Student: The target is tRNA pseudouridine synthase A: MRAFRIAYDGTGFRGFQRQPHGETVENALFEALSSLGVAFEDGRPPGYAAAGRTDAGVSARAQTVAFEAPAWLLPRALNGELPASVRAWAAADVGDAFHATHDATARAYRYFLYAPEPSADTTRARAACARLSGSHDFHNFTPDDRGTERTLSMRLRRQGPFLVVDCRAGGFARQLVRRLVAAVAAVARGERPLSFLGRALDDDPLSGADGIAAAPPEPLLLADVVYPGVEFTVDDRAAESARTVFATRRRQRLADARVAGALSPPE

The starting nanobody, numbered sequentially like the target, is: QVQLQESGGGLVQPGGSLRLSCAASGSVSGILVQGWYRQPPGKQREWVATINIEGNIRYADSVKGRFAISRDNAKNTVYLQMNDLKPEDTAVYYCNALVDDERSWGQGTQVTVSS

In silico complex, binder last:
Amino acid sequence: MRAFRIAYDGTGFRGFQRQPHGETVENALFEALSSLGVAFEDGRPPGYAAAGRTDAGVSARAQTVAFEAPAWLLPRALNGELPASVRAWAAADVGDAFHATHDATARAYRYFLYAPEPSADTTRARAACARLSGSHDFHNFTPDDRGTERTLSMRLRRQGPFLVVDCRAGGFARQLVRRLVAAVAAVARGERPLSFLGRALDDDPLSGADGIAAAPPEPLLLADVVYPGVEFTVDDRAAESARTVFATRRRQRLADARVAGALSPPE
Amino acid sequence: QVQLQESGGGLVQPGGSLRLSCAASGSVSGILVQGWYRQPPGKQREWVATINIEGNIRYADSVKGRFAISRDNAKNTVYLQMNDLKPEDTAVYYCNALVDDERSWGQGTQVTVSS
Repeated sequence: MRAFRIAYDGTGFRGFQRQPHGETVENALFEALSSLGVAFEDGRPPGYAAAGRTDAGVSARAQTVAFEAPAWLLPRALNGELPASVRAWAAADVGDAFHATHDATARAYRYFLYAPEPSADTTRARAACARLSGSHDFHNFTPDDRGTERTLSMRLRRQGPFLVVDCRAGGFARQLVRRLVAAVAAVARGERPLSFLGRALDDDPLSGADGIAAAPPEPLLLADVVYPGVEFTVDDRAAESARTVFATRRRQRLADARVAGALSPPE
Repeated sequence: QVQLQESGGGLVQPGGSLRLSCAASGSVSGILVQGWYRQPPGKQREWVATINIEGNIRYADSVKGRFAISRDNAKNTVYLQMNDLKPEDTAVYYCNALVDDERSWGQGTQVTVSS
């Protein structure tokens, strides 16, 4: 049994989880494993599990998958068959009872929220994060209708026009992080009072105009998944490939942002 | 650095057979995976068959039962036996080898299945 760290730019994918339409990260992973001659049982590698799903458009730095991998299958060999937007970069040998979903003790997300001052108030955003942190029933922050109790932490810091929001928990209900960020954004921008969060965390369902829609998925990153006692070894060649691919994408998007800014007519 | 040379393509009638060969030269001791891909007219290149360093073999569903990949390690040559050929098998066939994260490709050989 071996676990792999997978990074991906999710903007070109319809989520992580394999689907019949084939446009997901897991589809790309399974196609790569097939073309590498890895054995499949019941349509997957033996013992296969993933740390979690990410929504359409959501990226990851440390998505984790585990399966019974042949000894020659290093992260660099996976990258030889993966599309450029999906990069394996580290691996660990794990016991046969290891489960990538259930053995994770924490998942950490980061959201790059565009929220420039003065239109967005950093002090109000911190207060919102503080109010949402802790143990709550997040039933108003997810389409899930059960298993909505979570203990989580939310923190933020300002980086220029962005509020960088970090959210950590043992696990998350569907869209939970994106809806938490939407609520933080609404409070920061003065669209909702801080007391709204008390109502959102209350037993009563929000309805109509009070409902909380999910923030856009593209600024969201699965930054880490924590496995106590597992030591991931970085594959230097695989990590260099990941660094090169994502540095190139970063430069392209910086140029795209400048072009988009220049398209605005003069004031 | 692995160099690959395909041979054995040609024109064949539906239901016929062809055997493709792929000779590998250069730094062949590092090869982890060898296989065949094909590019049908006006379509993207698609995977056909794989044989890896452990000798494990996989096929695309569209060719399973009709195509057979094999390897002669003494000659550093991989073969693709193509039986019961159909018009939709018409494509340029490429052999491929993986060393670390780098794929080497042959020049391709044309297979045309028509009456």

Tutor: All structures and effects here are model predictions, untested by experiment.

Student: Does the binder substitution Glu54Leu tend to improve or spoil binding?

Tutor: It is predicted to spoil it badly. Glu54, in CDR2, rests against the target's Trp72; with leucine, no reliable binding arrangement emerges. That contact alone doesn't explain the loss.

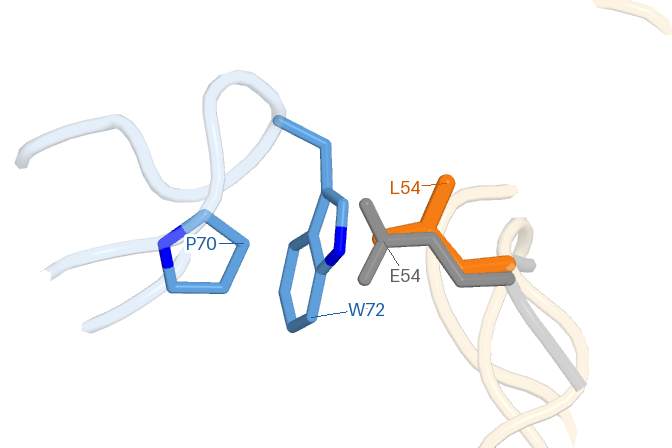
Glu54Leu beside target Pro70 and Trp72, with the old side chain gray, the new orange and target residues blue. Only one of the repeated predictions is pictured each time, with dashes for its possible hydrogen bonds; a bond that most other predictions lack is treated as absent in the text.

Student: Would the Leu98Ile variant bind more weakly or strongly than the reference, our best design so far?

Tutor: More weakly, the model predicts. In CDR3, Leu98 packs against target Gly80, whereas isoleucine only grazes Leu36 and Glu81. Binder Asn56 gains contacts, but Ile53 and Glu54 leave target Trp72, and Asn52 loses its hydrogen bond to target Leu36. The altered branching may shift the whole binder.

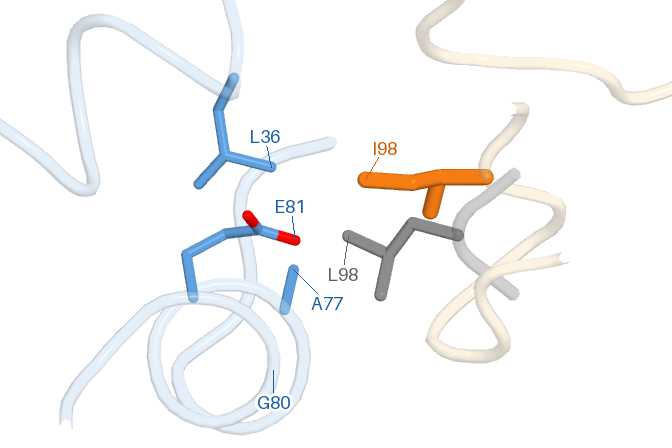
Leu98Ile with target Leu36, Ala77, Gly80 and Glu81.

Student: Is the Thr50Tyr version a better binder?

Tutor: No, it is predicted to be far poorer. Thr50, in CDR2, hydrogen-bonds to the target's Ser35 backbone and nestles against Ser35 and Leu36. Tyrosine yields no convincing complex, probably because its ring is too large.

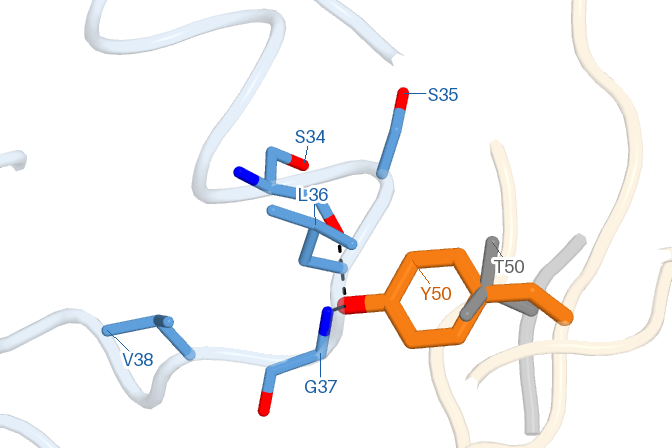
Thr50Tyr with target residues Ser34 through Val38.

Student: How does Asn56Gly alter the interaction?

Tutor: The modelled interaction is enhanced, making this the reference. Both residues merely brush target Gly37, and binder Leu98 loses its packing on target Gly80, so contacts don't explain the gain. Glycine may let CDR2 turn more comfortably.

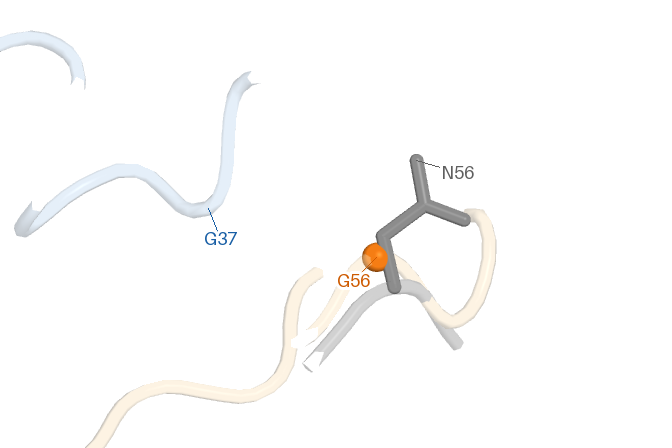
Asn56Gly beside target Gly37.

Student: Does Ile57Thr represent an improvement?

Tutor: No, a predicted regression. This CDR2 isoleucine grazes target Gly37; threonine makes no lasting contact, and binder Arg103 stops packing against target Glu81. Isoleucine's hydrophobic bulk may help support the loop.

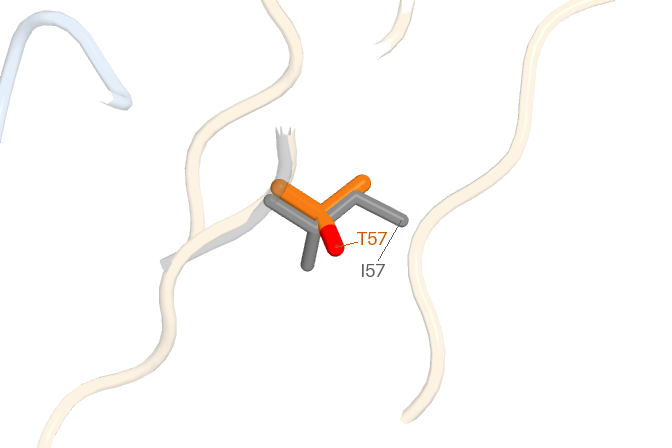
Ile57Thr, with no target residue near enough to show.

Student: Does Asp100Tyr help or harm binding?

Tutor: It is expected to harm it greatly. Asp100, in CDR3, lies against the target's Arg76 and Arg237, forming a salt bridge with Arg76. Tyrosine only skims Arg76, and binder Asp101 loses its packing against Arg237. Removing a negative charge beside these arginines is the likely cost.

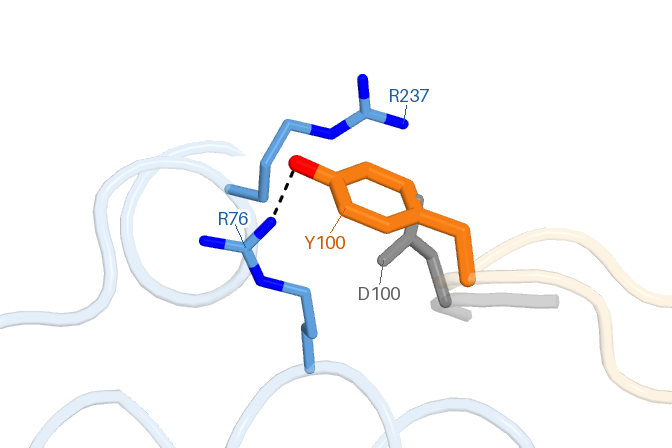
Asp100Tyr with target Arg76 and Arg237.

Student: Would Asn52Met bind more weakly or more strongly?

Tutor: Much more weakly, by prediction. Asn52, in CDR2, hydrogen-bonds to the target backbone at Leu36 and Gly37 and touches Trp72. The variant cannot be placed with confidence, plausibly because methionine is longer and lacks the amide that makes those bonds.

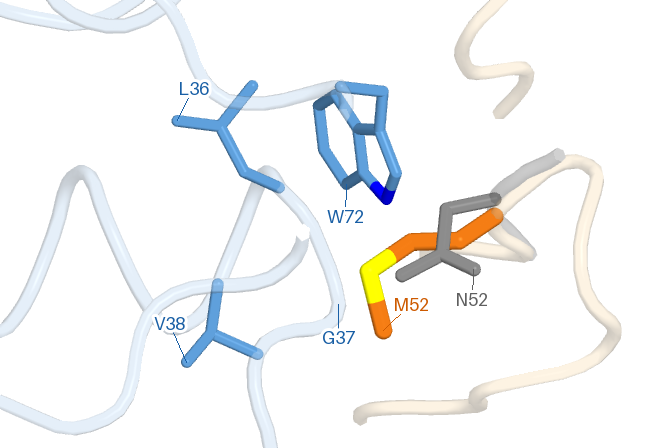
Asn52Met laid onto the earlier design's pose, with target Leu36, Gly37, Val38 and Trp72.

Student: Is the Glu102Trp version better than the reference?

Tutor: No, it is modelled as a poorer binder. This CDR3 glutamate forms a salt bridge with target Arg237, while tryptophan finds no stable partner. Binder Asp100 picks up a bridge to Arg237, but both it and Asp101 stop packing there, so the compensation seems incomplete.

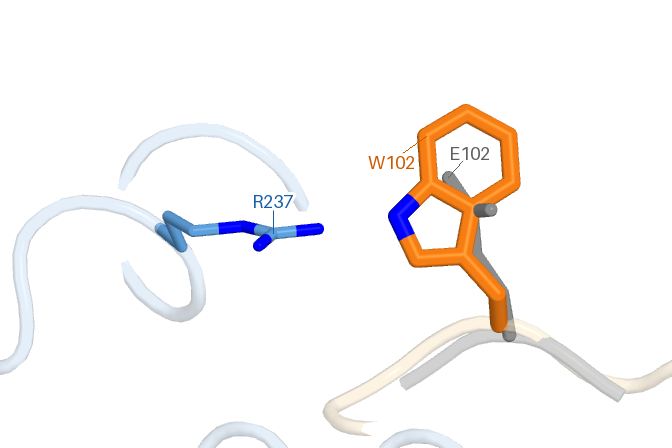
Glu102Trp beside target Arg237.

Student: What does Gly56Pro do to the interaction?

Tutor: The predicted interaction is sharply diminished. Glycine lightly touches target Gly37, and proline gives no dependable complex. Its rigid ring may forbid a CDR2 turn that asparagine tolerates and glycine adopts easily.

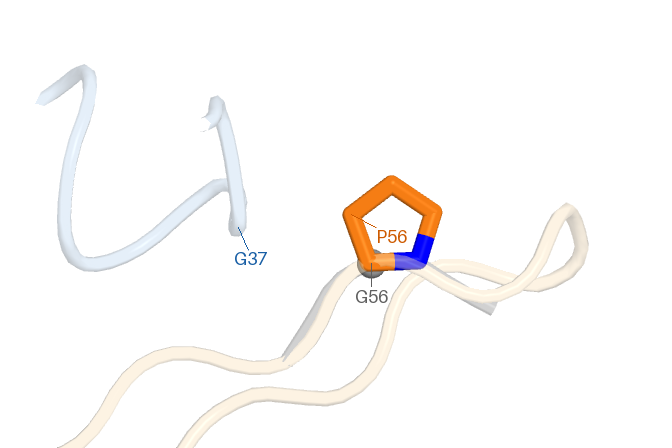
Gly56Pro laid onto the earlier design's pose, beside target Gly37.

Student: Is Arg58Asn an improvement in binding?

Tutor: Yes, a computed improvement, and it joins Asn56Gly in the reference. In CDR2, arginine hydrogen-bonds to target Ser34 and the Val38 backbone, and lies against Ser34, Gly37 and Phe40. Asparagine gives up Phe40 but bonds to the backbones of both Ser34 and Val38. A short amide, able to donate and accept hydrogen bonds, seems well suited to this exposed backbone.

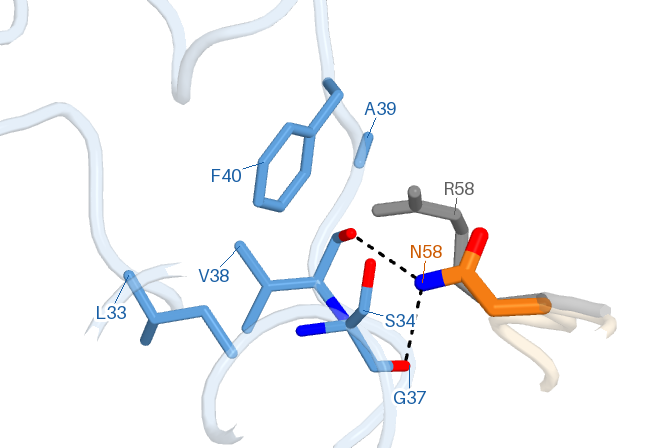
Arg58Asn with target Leu33, Ser34, Gly37, Val38, Ala39 and Phe40.

Student: Does Glu54Val tend to improve or spoil binding?

Tutor: It seems to do neither in the predictions, so glutamate stays. Valine leans on target Trp72 as glutamate does, suggesting the charge is dispensable. Leucine's earlier loss might reflect its shape or the different reference.

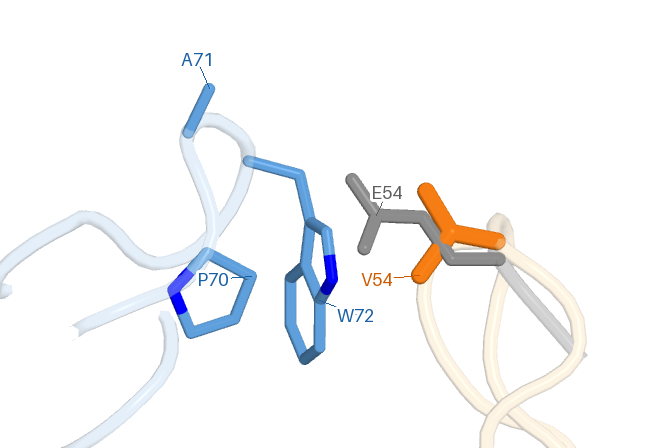
Glu54Val with target Pro70, Ala71 and Trp72.

Student: On this reference, would Ile57Thr bind more weakly or more strongly?

Tutor: More weakly again, the model suggests. The light touch on target Gly37 disappears, as does the packing of binder Leu98 on target Ala77 and binder Asp101 on target Arg76. Both times CDR3 contacts suffer, hinting at an indirect effect.

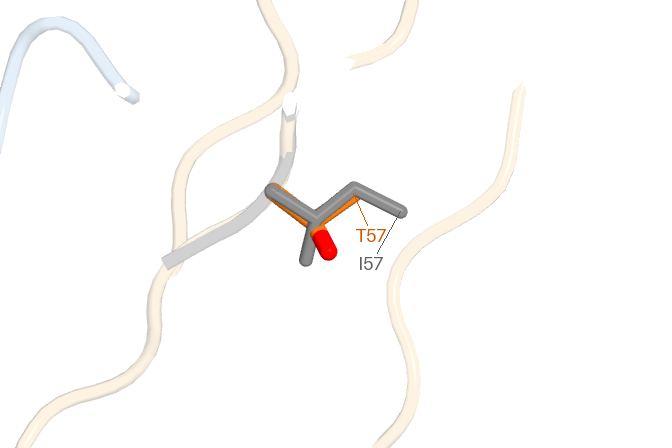
Ile57Thr, with no target residue within drawing range.

Student: Does Asp101Pro make a better binder?

Tutor: No, a far poorer one, as modelled. Asp101, in CDR3, sits against target Arg76 and Arg237 and forms a salt bridge with the latter. Proline keeps only the Arg237 packing, while binder Leu98 and Asp100 also lose contacts. Lost charge and a constrained backbone could both contribute.

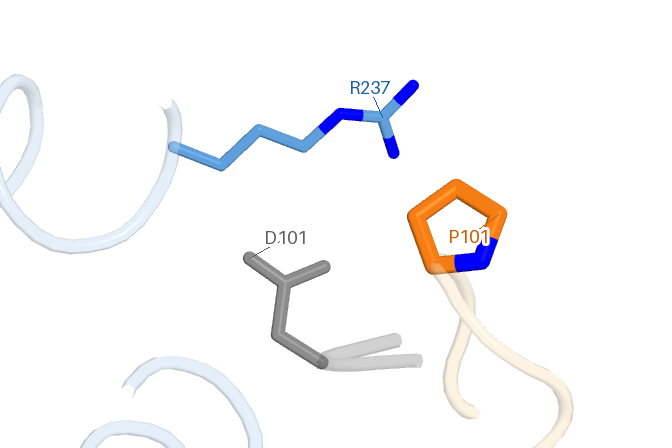
Asp101Pro beside target Arg237, with the old binder laid onto the new pose.

Student: How does Val33His change the interaction?

Tutor: It is greatly diminished in the prediction. Val33, in CDR1, fits against the target's hydrophobic Leu36 and Trp72. With histidine, no credible arrangement appears; a larger, polar ring probably suits that patch poorly.

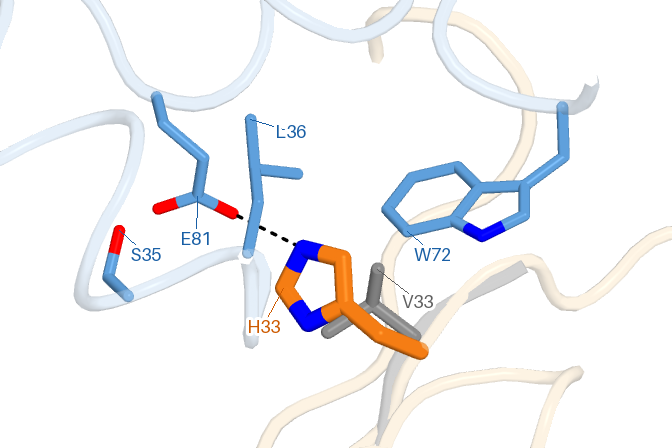
Val33His with target Ser35, Leu36, Trp72 and Glu81.

Student: Does the Asp101Arg variant represent an improvement?

Tutor: No, a large predicted regression. Aspartate pairs with target Arg237 and touches Arg76, whereas arginine leaves the binder's placement uncertain. Repulsion is plausible, and since proline also fares badly, the negative charge appears important.

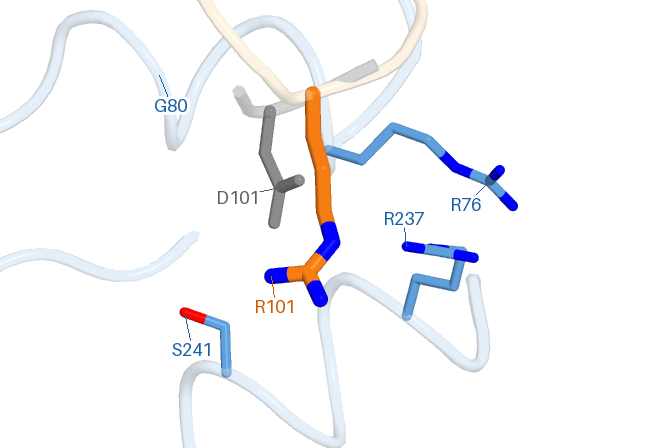
Asp101Arg with target Arg76, Gly80, Arg237 and Ser241.

Student: Does Arg103Lys improve or spoil binding?

Tutor: It is predicted to improve it, and is kept. Lysine preserves this CDR3 position's salt bridge with target Glu81 and adds packing against it. Binder Asp101 gains contact with target Asn79, though Leu98 leaves target Ala77. The smaller positive group may fit more snugly.

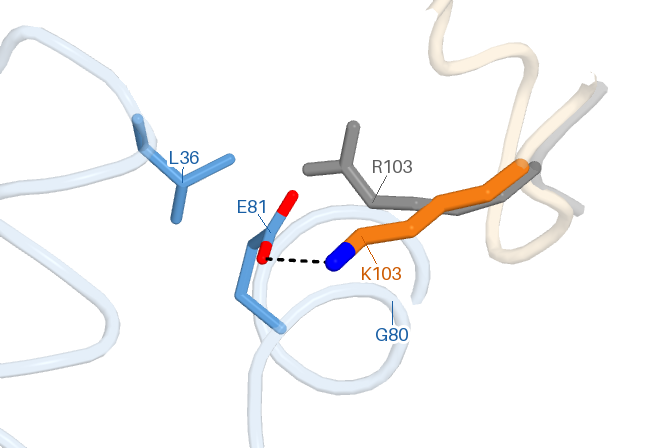
Arg103Lys with target Leu36, Gly80 and Glu81.

Student: Which design is best overall?

Tutor: The one carrying Asn56Gly, Arg58Asn and Arg103Lys, predicted to bind far better than the start, with a confidently modelled interface: QVQLQESGGGLVQPGGSLRLSCAASGSVSGILVQGWYRQPPGKQREWVATINIEGGINYADSVKGRFAISRDNAKNTVYLQMNDLKPEDTAVYYCNALVDDEKSWGQGTQVTVSS

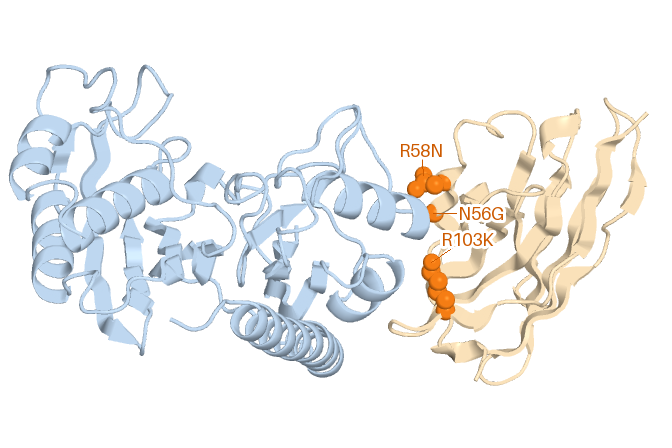
The final complex, with the target pale blue, the binder pale orange and side chains differing from the start as orange spheres.

Student: What does this target want from a binder?

Tutor: The predictions favor compact polar side chains at binder positions 50, 52 and 58, hydrogen-bonding to the target backbone from Ser34 to Val38. Small, hydrophobic Val33 suits target Leu36 and Trp72. Binder Leu32, Ile53 and Glu54 also cover that tryptophan, with valine tolerated at 54. Glycine at 56, isoleucine at 57 and leucine at 98 are preferred, perhaps for loop shape.

In CDR3, they favor complementary charges: Asp100, Asp101 and Glu102 facing target Arg76 and Arg237, and Lys103 facing target Glu81. They argue against removing those acids, adding bulk at 33, 50 or 52, placing leucine at 54, or putting proline at 56 or 101.